Designing a nanobody against a Chlorobium heavy metal transport protein

The target is a heavy metal transport/detoxification protein from Chlorobium, or possibly one domain of it: MQKEFVVTGMRCSSCENLVKEALEELYGVEEVRVSHSEGVVAVSYEPSMVSSAAMIAVIEEQGFKVVS

The starting nanobody, numbered sequentially along its chain, is: QVQLQESGGGLVQPGGSLRLSCAASGLTLYIPAMGWFRQAPGKEREFVAMIIWKRGRTDYADSVKGRFTISRDNGKNTVYLQMDSLKPEDTAVYYCAAKQTYLLYSTDESKFSSWGQGTQVTVSS

Backbone model:
Amino acid sequence: MQKEFVVTGMRCSSCENLVKEALEELYGVEEVRVSHSEGVVAVSYEPSMVSSAAMIAVIEEQGFKVVS
Amino acid sequence: QVQLQESGGGLVQPGGSLRLSCAASGLTLYIPAMGWFRQAPGKEREFVAMIIWKRGRTDYADSVKGRFTISRDNGKNTVYLQMDSLKPEDTAVYYCAAKQTYLLYSTDESKFSSWGQGTQVTVSS
């Protein structure tokens, strides 16, 4: 299943790696693509193993804000 | 809450080796990283080693790099610290710690939410 989050506060490619690696440590997350220039986090995941709410919490723990 | 139990400490001569183990129990499904800290008498507790659980990336304090190796057993929720070429300066209480935040790269002790009781390692002739 795929989900695209709109995220503010990512200022550089280092932010991309923080978000990507944190999400990849969640069980059920398969693939993560992050673009700080577009403000987007795209995730492929298994919905029976991980929720959108868990992914949002992980993104926001890094210091960024999920707006959608 | 995660509970941590260390084992494997003891007395060893300089140049010797020890292997520490730390078993995690309780709500262990959410442990992004585990690591080891140590505290020598009269000194501040310091970072030793960390492993990021799912992907296995490791990090070490400069003082132990090349001598200590952290590893994990996914099937047992257990981390190990193999300590080789031990020196008297390695004498300390070693604490296992678990990180339950996804701030994966930080080695700051404030990011580790669960701690073991500690195991004594003494390196003396």

All structures and outcomes here are computed predictions of the binding interface, not measurements.

What happens when the binder's CDR2 loop takes the change K54E? Computed binding goes down sharply. In the starting design, K54 hydrogen bonds to the backbone of target E24 and L26 and rests against E25 and Y27, whereas the variant cannot be placed reliably on the target. Glutamate cannot donate hydrogen bonds to backbone carbonyls as lysine can, and nearby acids probably repel it. The starting design remains the parent, the design on which the next change is made.

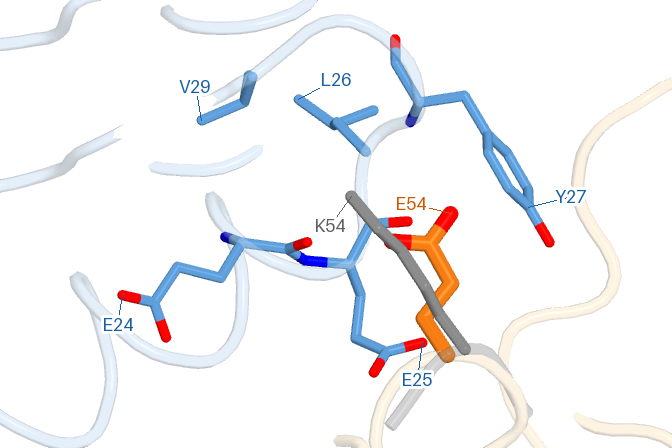
K54E overlaid on the parent's pose near target E24, E25, L26, Y27 and V29, with the old side chain gray, the new one orange and target residues blue. Here and below, any dashes link polar atoms that lie close in one sampled model; the text follows the consensus of the predictions, so the two can differ.

How does the neighboring change W53E fare? It also takes computed binding far down and is discarded. The binder's W53 only grazes target E25 and Y27, yet with glutamate there the prediction finds no dependable pose. Extra negative charge near E25 may be responsible, or the large ring may support the loop.

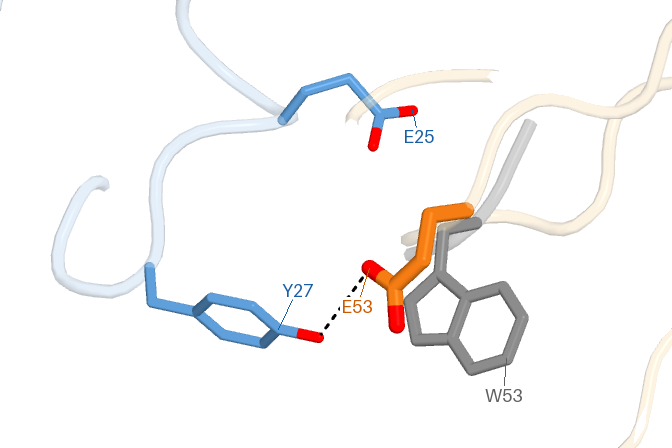
W53E beside target E25 and Y27.

What about L29F, in the binder's CDR1? Computed binding goes down by a wide margin, so leucine stays. L29 has no consistent contact with the target, and the variant has no credible bound arrangement. The contacts do not explain this, though a bulkier ring might disturb the nanobody's own packing.

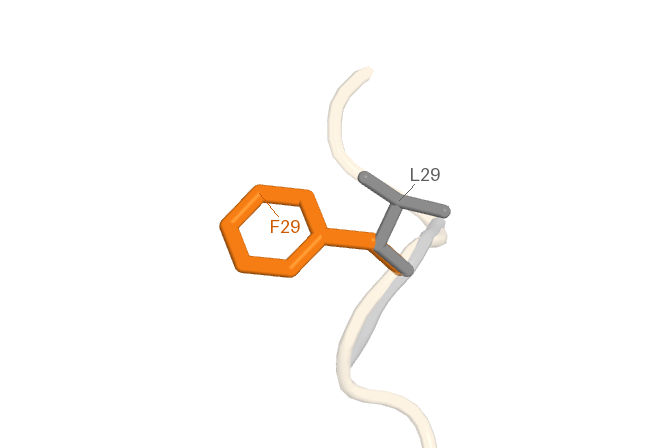
L29F overlaid on the parent's pose, with no target residue close enough to draw.

Moving to the binder's CDR3, what does T101E do? Computed binding goes down steeply, and the parent is unchanged. T101 just brushes target E61, and the glutamate variant finds no reliable placement. Repulsion between the new carboxylate and E61 is a likely cause.

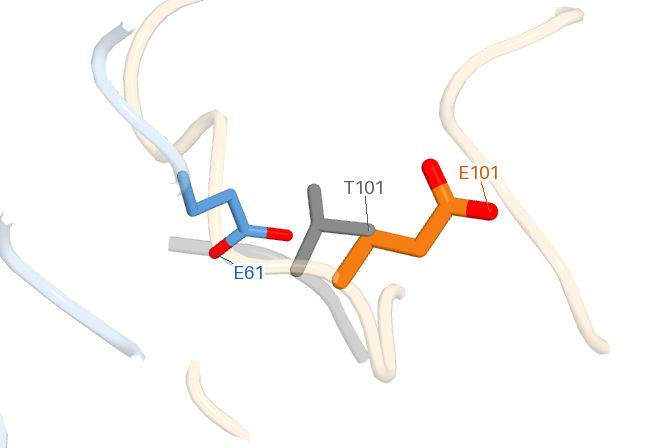
T101E overlaid on the parent's pose beside target E61.

And T101S at the same position? Computed binding goes up, and this variant becomes the parent. Where the binder's threonine made only glancing contact with target E61, serine forms a hydrogen bond. Both side chains carry a hydroxyl, but serine lacks the methyl group, which may leave it freer to turn toward the acid.

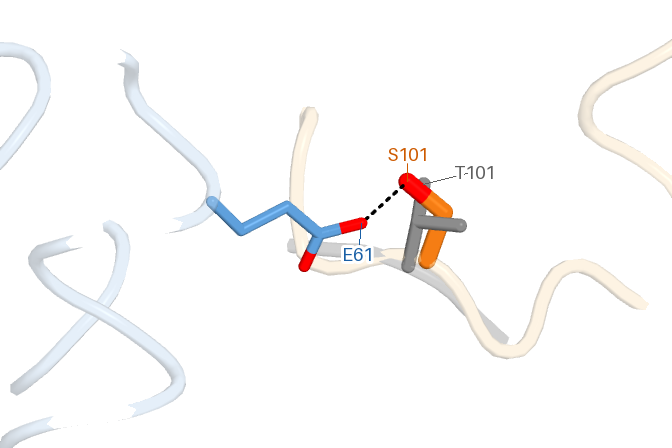
T101S beside target E61.

What follows from L104R, farther along the binder's CDR3? Computed binding goes down heavily, and the change is dropped. L104 lies against target E21 and A22, while the arginine variant yields no trustworthy complex. Positive charge might seem suited to this acidic helix, but the spot appears to need a compact nonpolar group against the alanine and the glutamate's carbon chain.

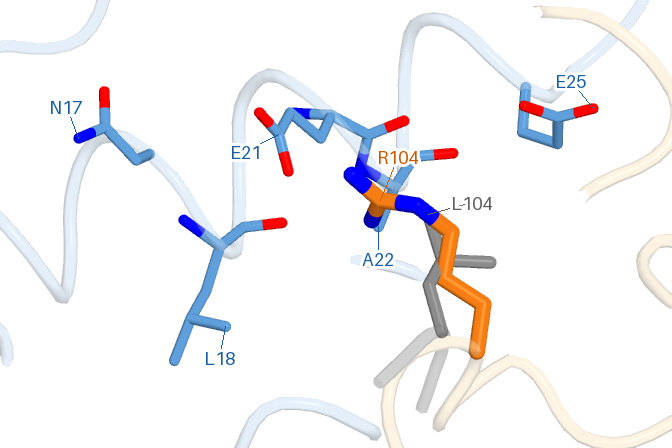
L104R overlaid on the parent's pose near target N17, L18, E21, A22 and E25.

How does the binder respond to S101D? Computed binding goes down a long way, so serine remains. S101 hydrogen bonds to target E61, but with aspartate no pose can be trusted. Aspartate is shorter than the glutamate tried here earlier and fares badly too, which suggests that their shared negative charge is the problem.

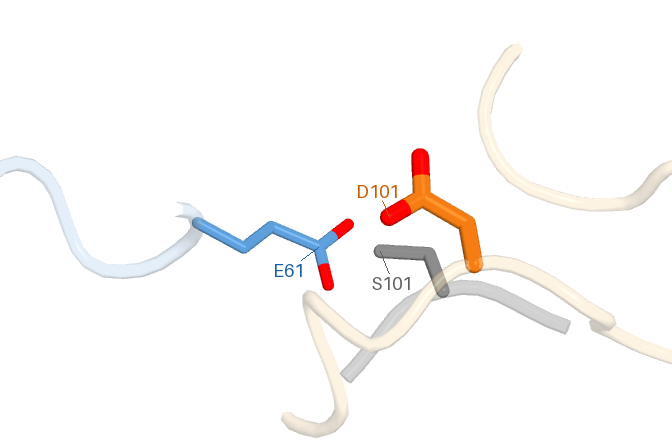
S101D overlaid on the parent's pose beside target E61.

Back in the binder's CDR2, what is the effect of I52T? Computed binding goes up substantially, making this the new parent. Isoleucine simply rests against target E25, whereas threonine keeps that contact and adds a hydrogen bond. Nearby, binder K54 gains contact with target E24 and L26 but loses its backbone hydrogen bond to E25, and binder R55 settles against E25. Threonine is branched like isoleucine but smaller, and its hydroxyl probably gives the carboxylate a partner while letting the loop sit closer.

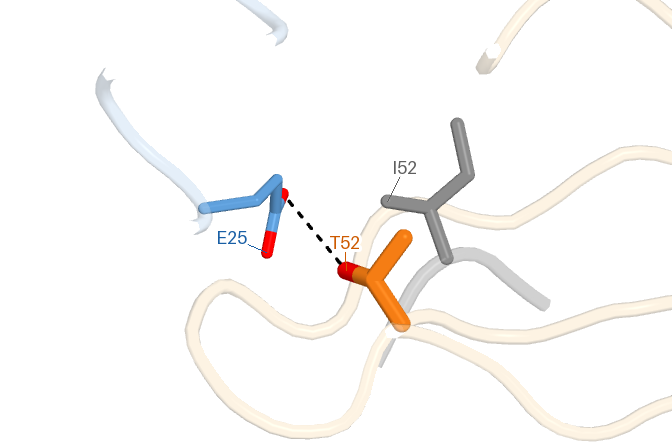
I52T beside target E25.

What if that position then takes T52D? Computed binding goes down sharply, and threonine is retained. The binder's T52 both touches and hydrogen bonds to target E25, while the aspartate variant has no convincing pose. Being small and polar is evidently not enough, most likely because aspartate replaces a hydrogen bond donor with a charge that repels E25.

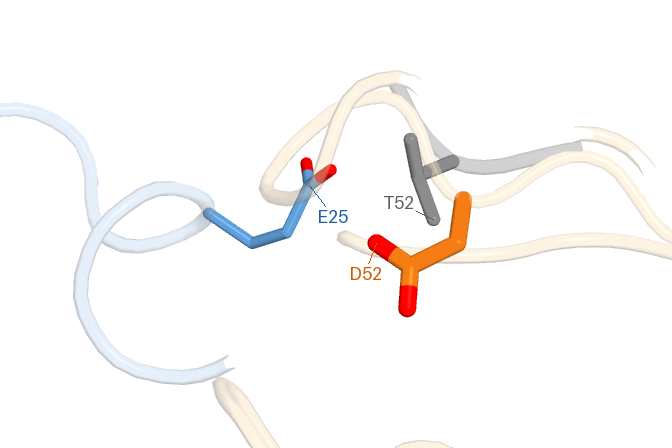
T52D overlaid on the parent's pose beside target E25.

Where does S101P in the binder's CDR3 lead? Computed binding goes far down, leaving the parent as it is. Proline has no hydroxyl to maintain serine's hydrogen bond to target E61, and the variant cannot be docked with any certainty. The earlier threonine lacked that bond yet still had a pose, so proline's rigid backbone probably also distorts the loop.

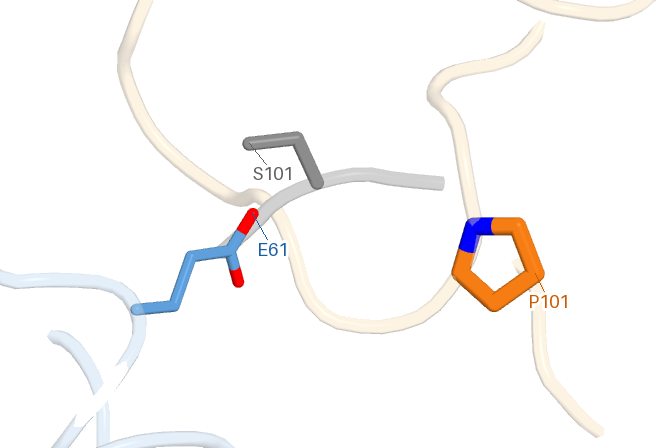
S101P overlaid on the parent's pose beside target E61.

What does Y30W do in the binder's CDR1? Computed binding stays about level, and the change is not carried forward. Y30 makes no lasting contact with the target, and the larger tryptophan only skims target M49. So light a touch at the rim of the interface seems to add little.

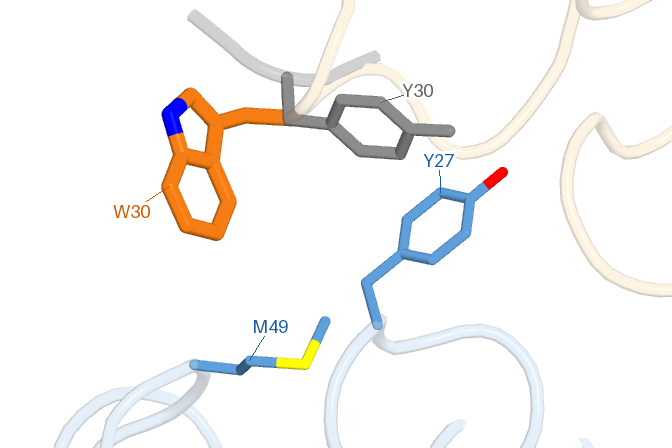
Y30W near target Y27 and M49.

How about Y102K, in the binder's CDR3? Computed binding goes down greatly, so tyrosine stays. Y102 nestles against target E25, L26 and V58, between two helices, while its backbone hydrogen bonds to E61 and Q62. The lysine variant has no dependable placement. A slender, charged chain is probably a poor substitute for a broad ring over this partly nonpolar patch, despite the acids around it.

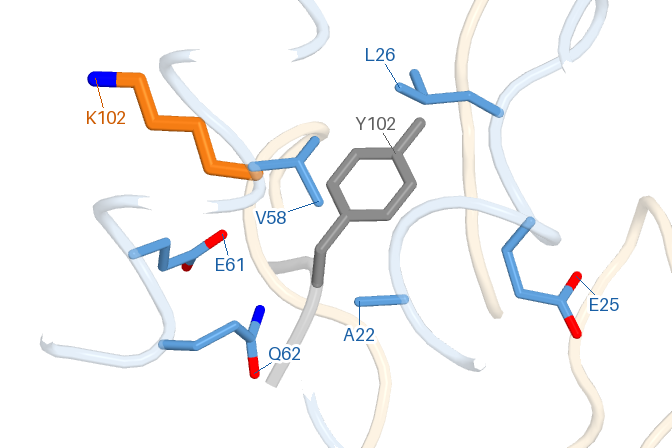
Y102K overlaid on the parent's pose near target A22, E25, L26, V58, E61 and Q62.

What comes of W53Y in the binder's CDR2? Computed binding goes down, and the parent keeps its tryptophan. W53 lightly touches target Y27. In the variant, the backbones of binder Y53 and K54 gain hydrogen bonds to target E25, while binder N74 loses its hydrogen bond to Y27. These trades do not clearly explain the decline, but with both tyrosine and glutamate faring worse, the larger ring may help shape the loop.

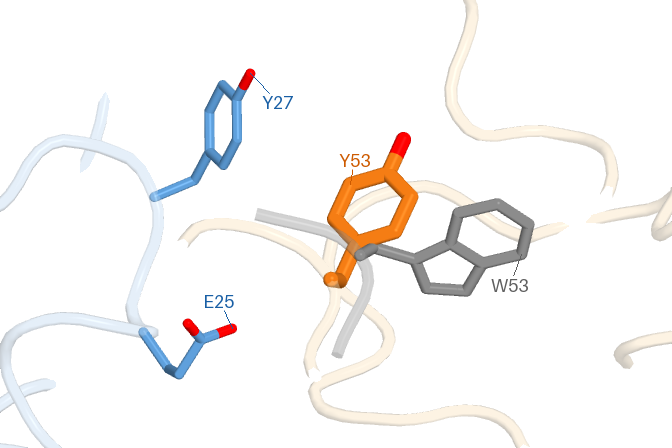
W53Y beside target E25 and Y27.

And what of Y102W in the binder's CDR3? Computed binding is essentially unchanged, so the parent stands. Like tyrosine, tryptophan lies against target E25, L26 and V58 and keeps the backbone hydrogen bonds to E61 and Q62. Set beside the lysine result, this suggests that an aromatic ring matters here and the tyrosine hydroxyl is dispensable.

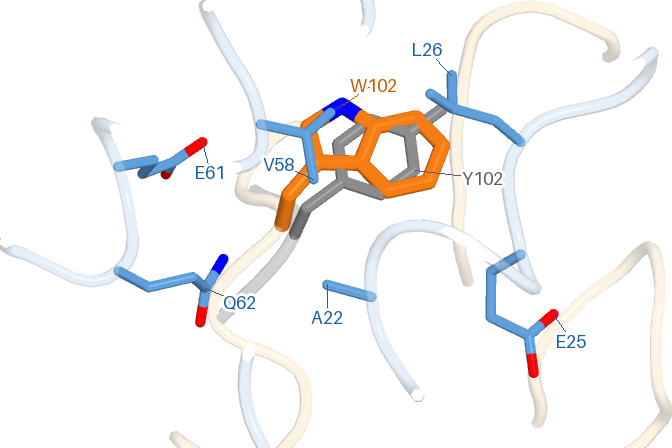
Y102W near target A22, E25, L26, V58, E61 and Q62.

How does K54R play out in the binder's CDR2? Computed binding goes down, and lysine is kept. Both side chains hydrogen bond to the backbone of target E24, L26 and V29. Arginine loses the close packing against E24, although the backbones of binder R54 and W53 gain hydrogen bonds to E25. Positive charge seems to preserve the pose that glutamate lost, but lysine's compact tip may fit this cluster of carbonyls better than arginine's wide, flat one.

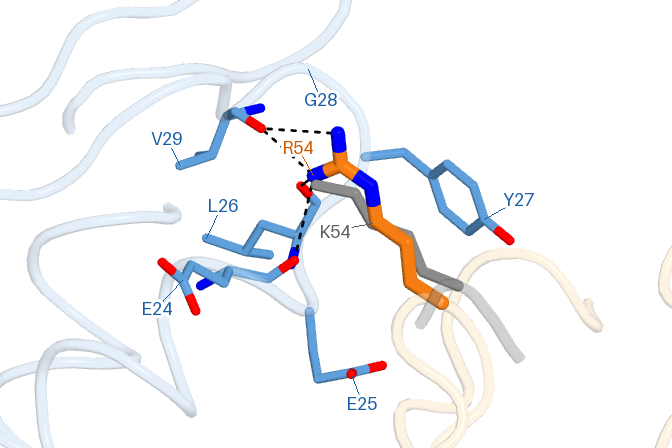
K54R near target E24, E25, L26, Y27, G28 and V29.

What happens with F112Y, near the end of the binder's CDR3? Computed binding goes up, and the variant takes over as parent. Neither ring makes regular contact with the target, so the effect appears indirect. Binder R57 now leans on target E21 and gains salt bridges to E24 and E25. Meanwhile, binder N74 loses its hydrogen bond to target Y27, and binder Y105 no longer packs against L18 and E21. The new salt bridges may outweigh those losses, though the contacts do not show how the added hydroxyl causes the shift.

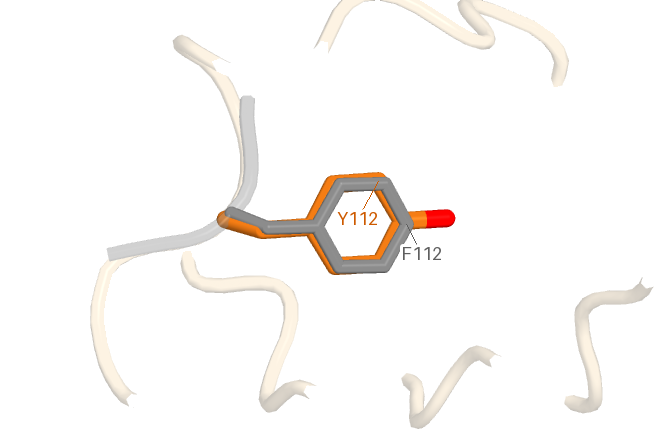
F112Y, with no target residue close enough to draw.

What is the result of L104G in the binder's CDR3? Computed binding goes down steeply, so leucine remains. L104 covers target E21, A22 and E25, and the glycine variant gives no reliable complex. Removing the side chain probably leaves a gap and loosens the loop. Since arginine also fares badly, both bulk and nonpolar character seem to count.

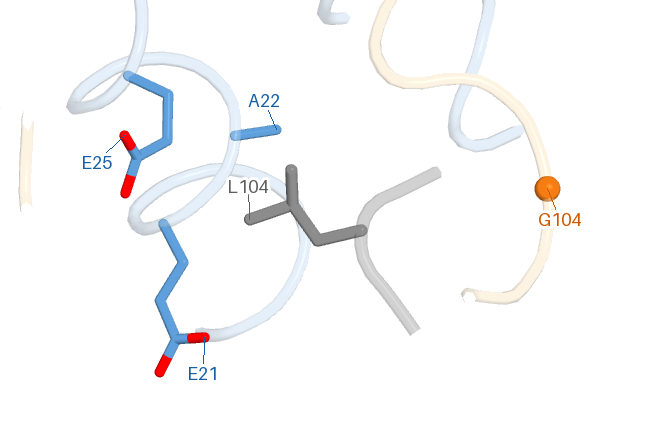
L104G overlaid on the parent's pose near target E21, A22 and E25.

What does T52F do in the binder's CDR2? Computed binding goes down markedly, and the change is set aside. Phenylalanine still touches target E25 but cannot make threonine's hydrogen bond. Binder Y102 loses contact with target A22 and binder L104 with A22 and E25, while binder Y105 regains L18. The large ring probably pushes CDR3 out of position on the helix, in addition to removing the hydroxyl.

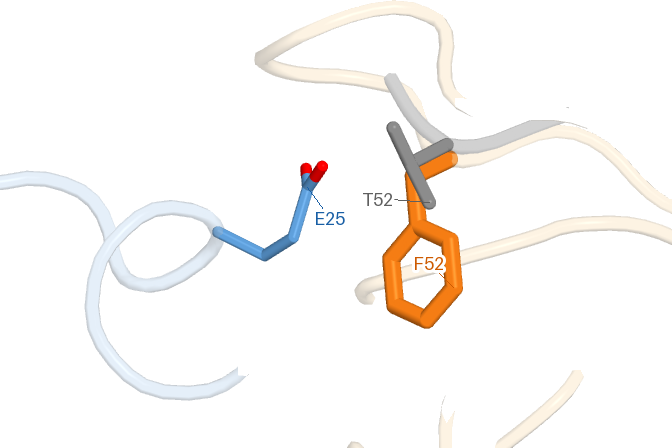
T52F beside target E25.

The best design overall carries I52T, T101S and F112Y. Its computed binding is far above that of the starting nanobody, and its interface is predicted with confidence: QVQLQESGGGLVQPGGSLRLSCAASGLTLYIPAMGWFRQAPGKEREFVAMITWKRGRTDYADSVKGRFTISRDNGKNTVYLQMDSLKPEDTAVYYCAAKQSYLLYSTDESKYSSWGQGTQVTVSS

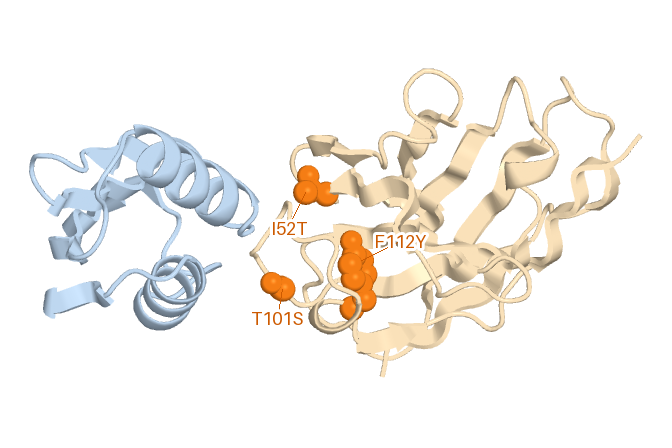
The whole final complex, with the target pale blue, the binder pale orange and the side chains that differ from the start as orange spheres.

What, then, does this target want from a binder? The predictions favor hydrogen bond donors and well-placed positive charge facing its glutamates. Small hydroxyl side chains do best at binder positions 52 and 101, with threonine meeting target E25 and serine meeting E61. Lysine is preferred at binder position 54, against the backbone of target E24, L26 and V29. Binder R57 forms salt bridges with target E21, E24 and E25, R55 lies against E24 and E25, and Y105 hydrogen bonds to E21, although none of these binder positions is varied.

Between those polar contacts, the predictions favor nonpolar packing: tyrosine or tryptophan at binder position 102 over target L26 and V58, and leucine at 104 against E21, A22 and E25. Binder L103, also untested, covers target E61 and Q62. The binder's L29, W53 and Y112 are preferred to the alternatives tried, despite little or no direct contact.

The predictions count against acids at binder positions 52, 53, 54 and 101, phenylalanine at 52, proline at 101 and glycine at 104. They also count against lysine at 102 and arginine at 104, so even on this acidic surface, positive charge is not expected to make up for lost packing.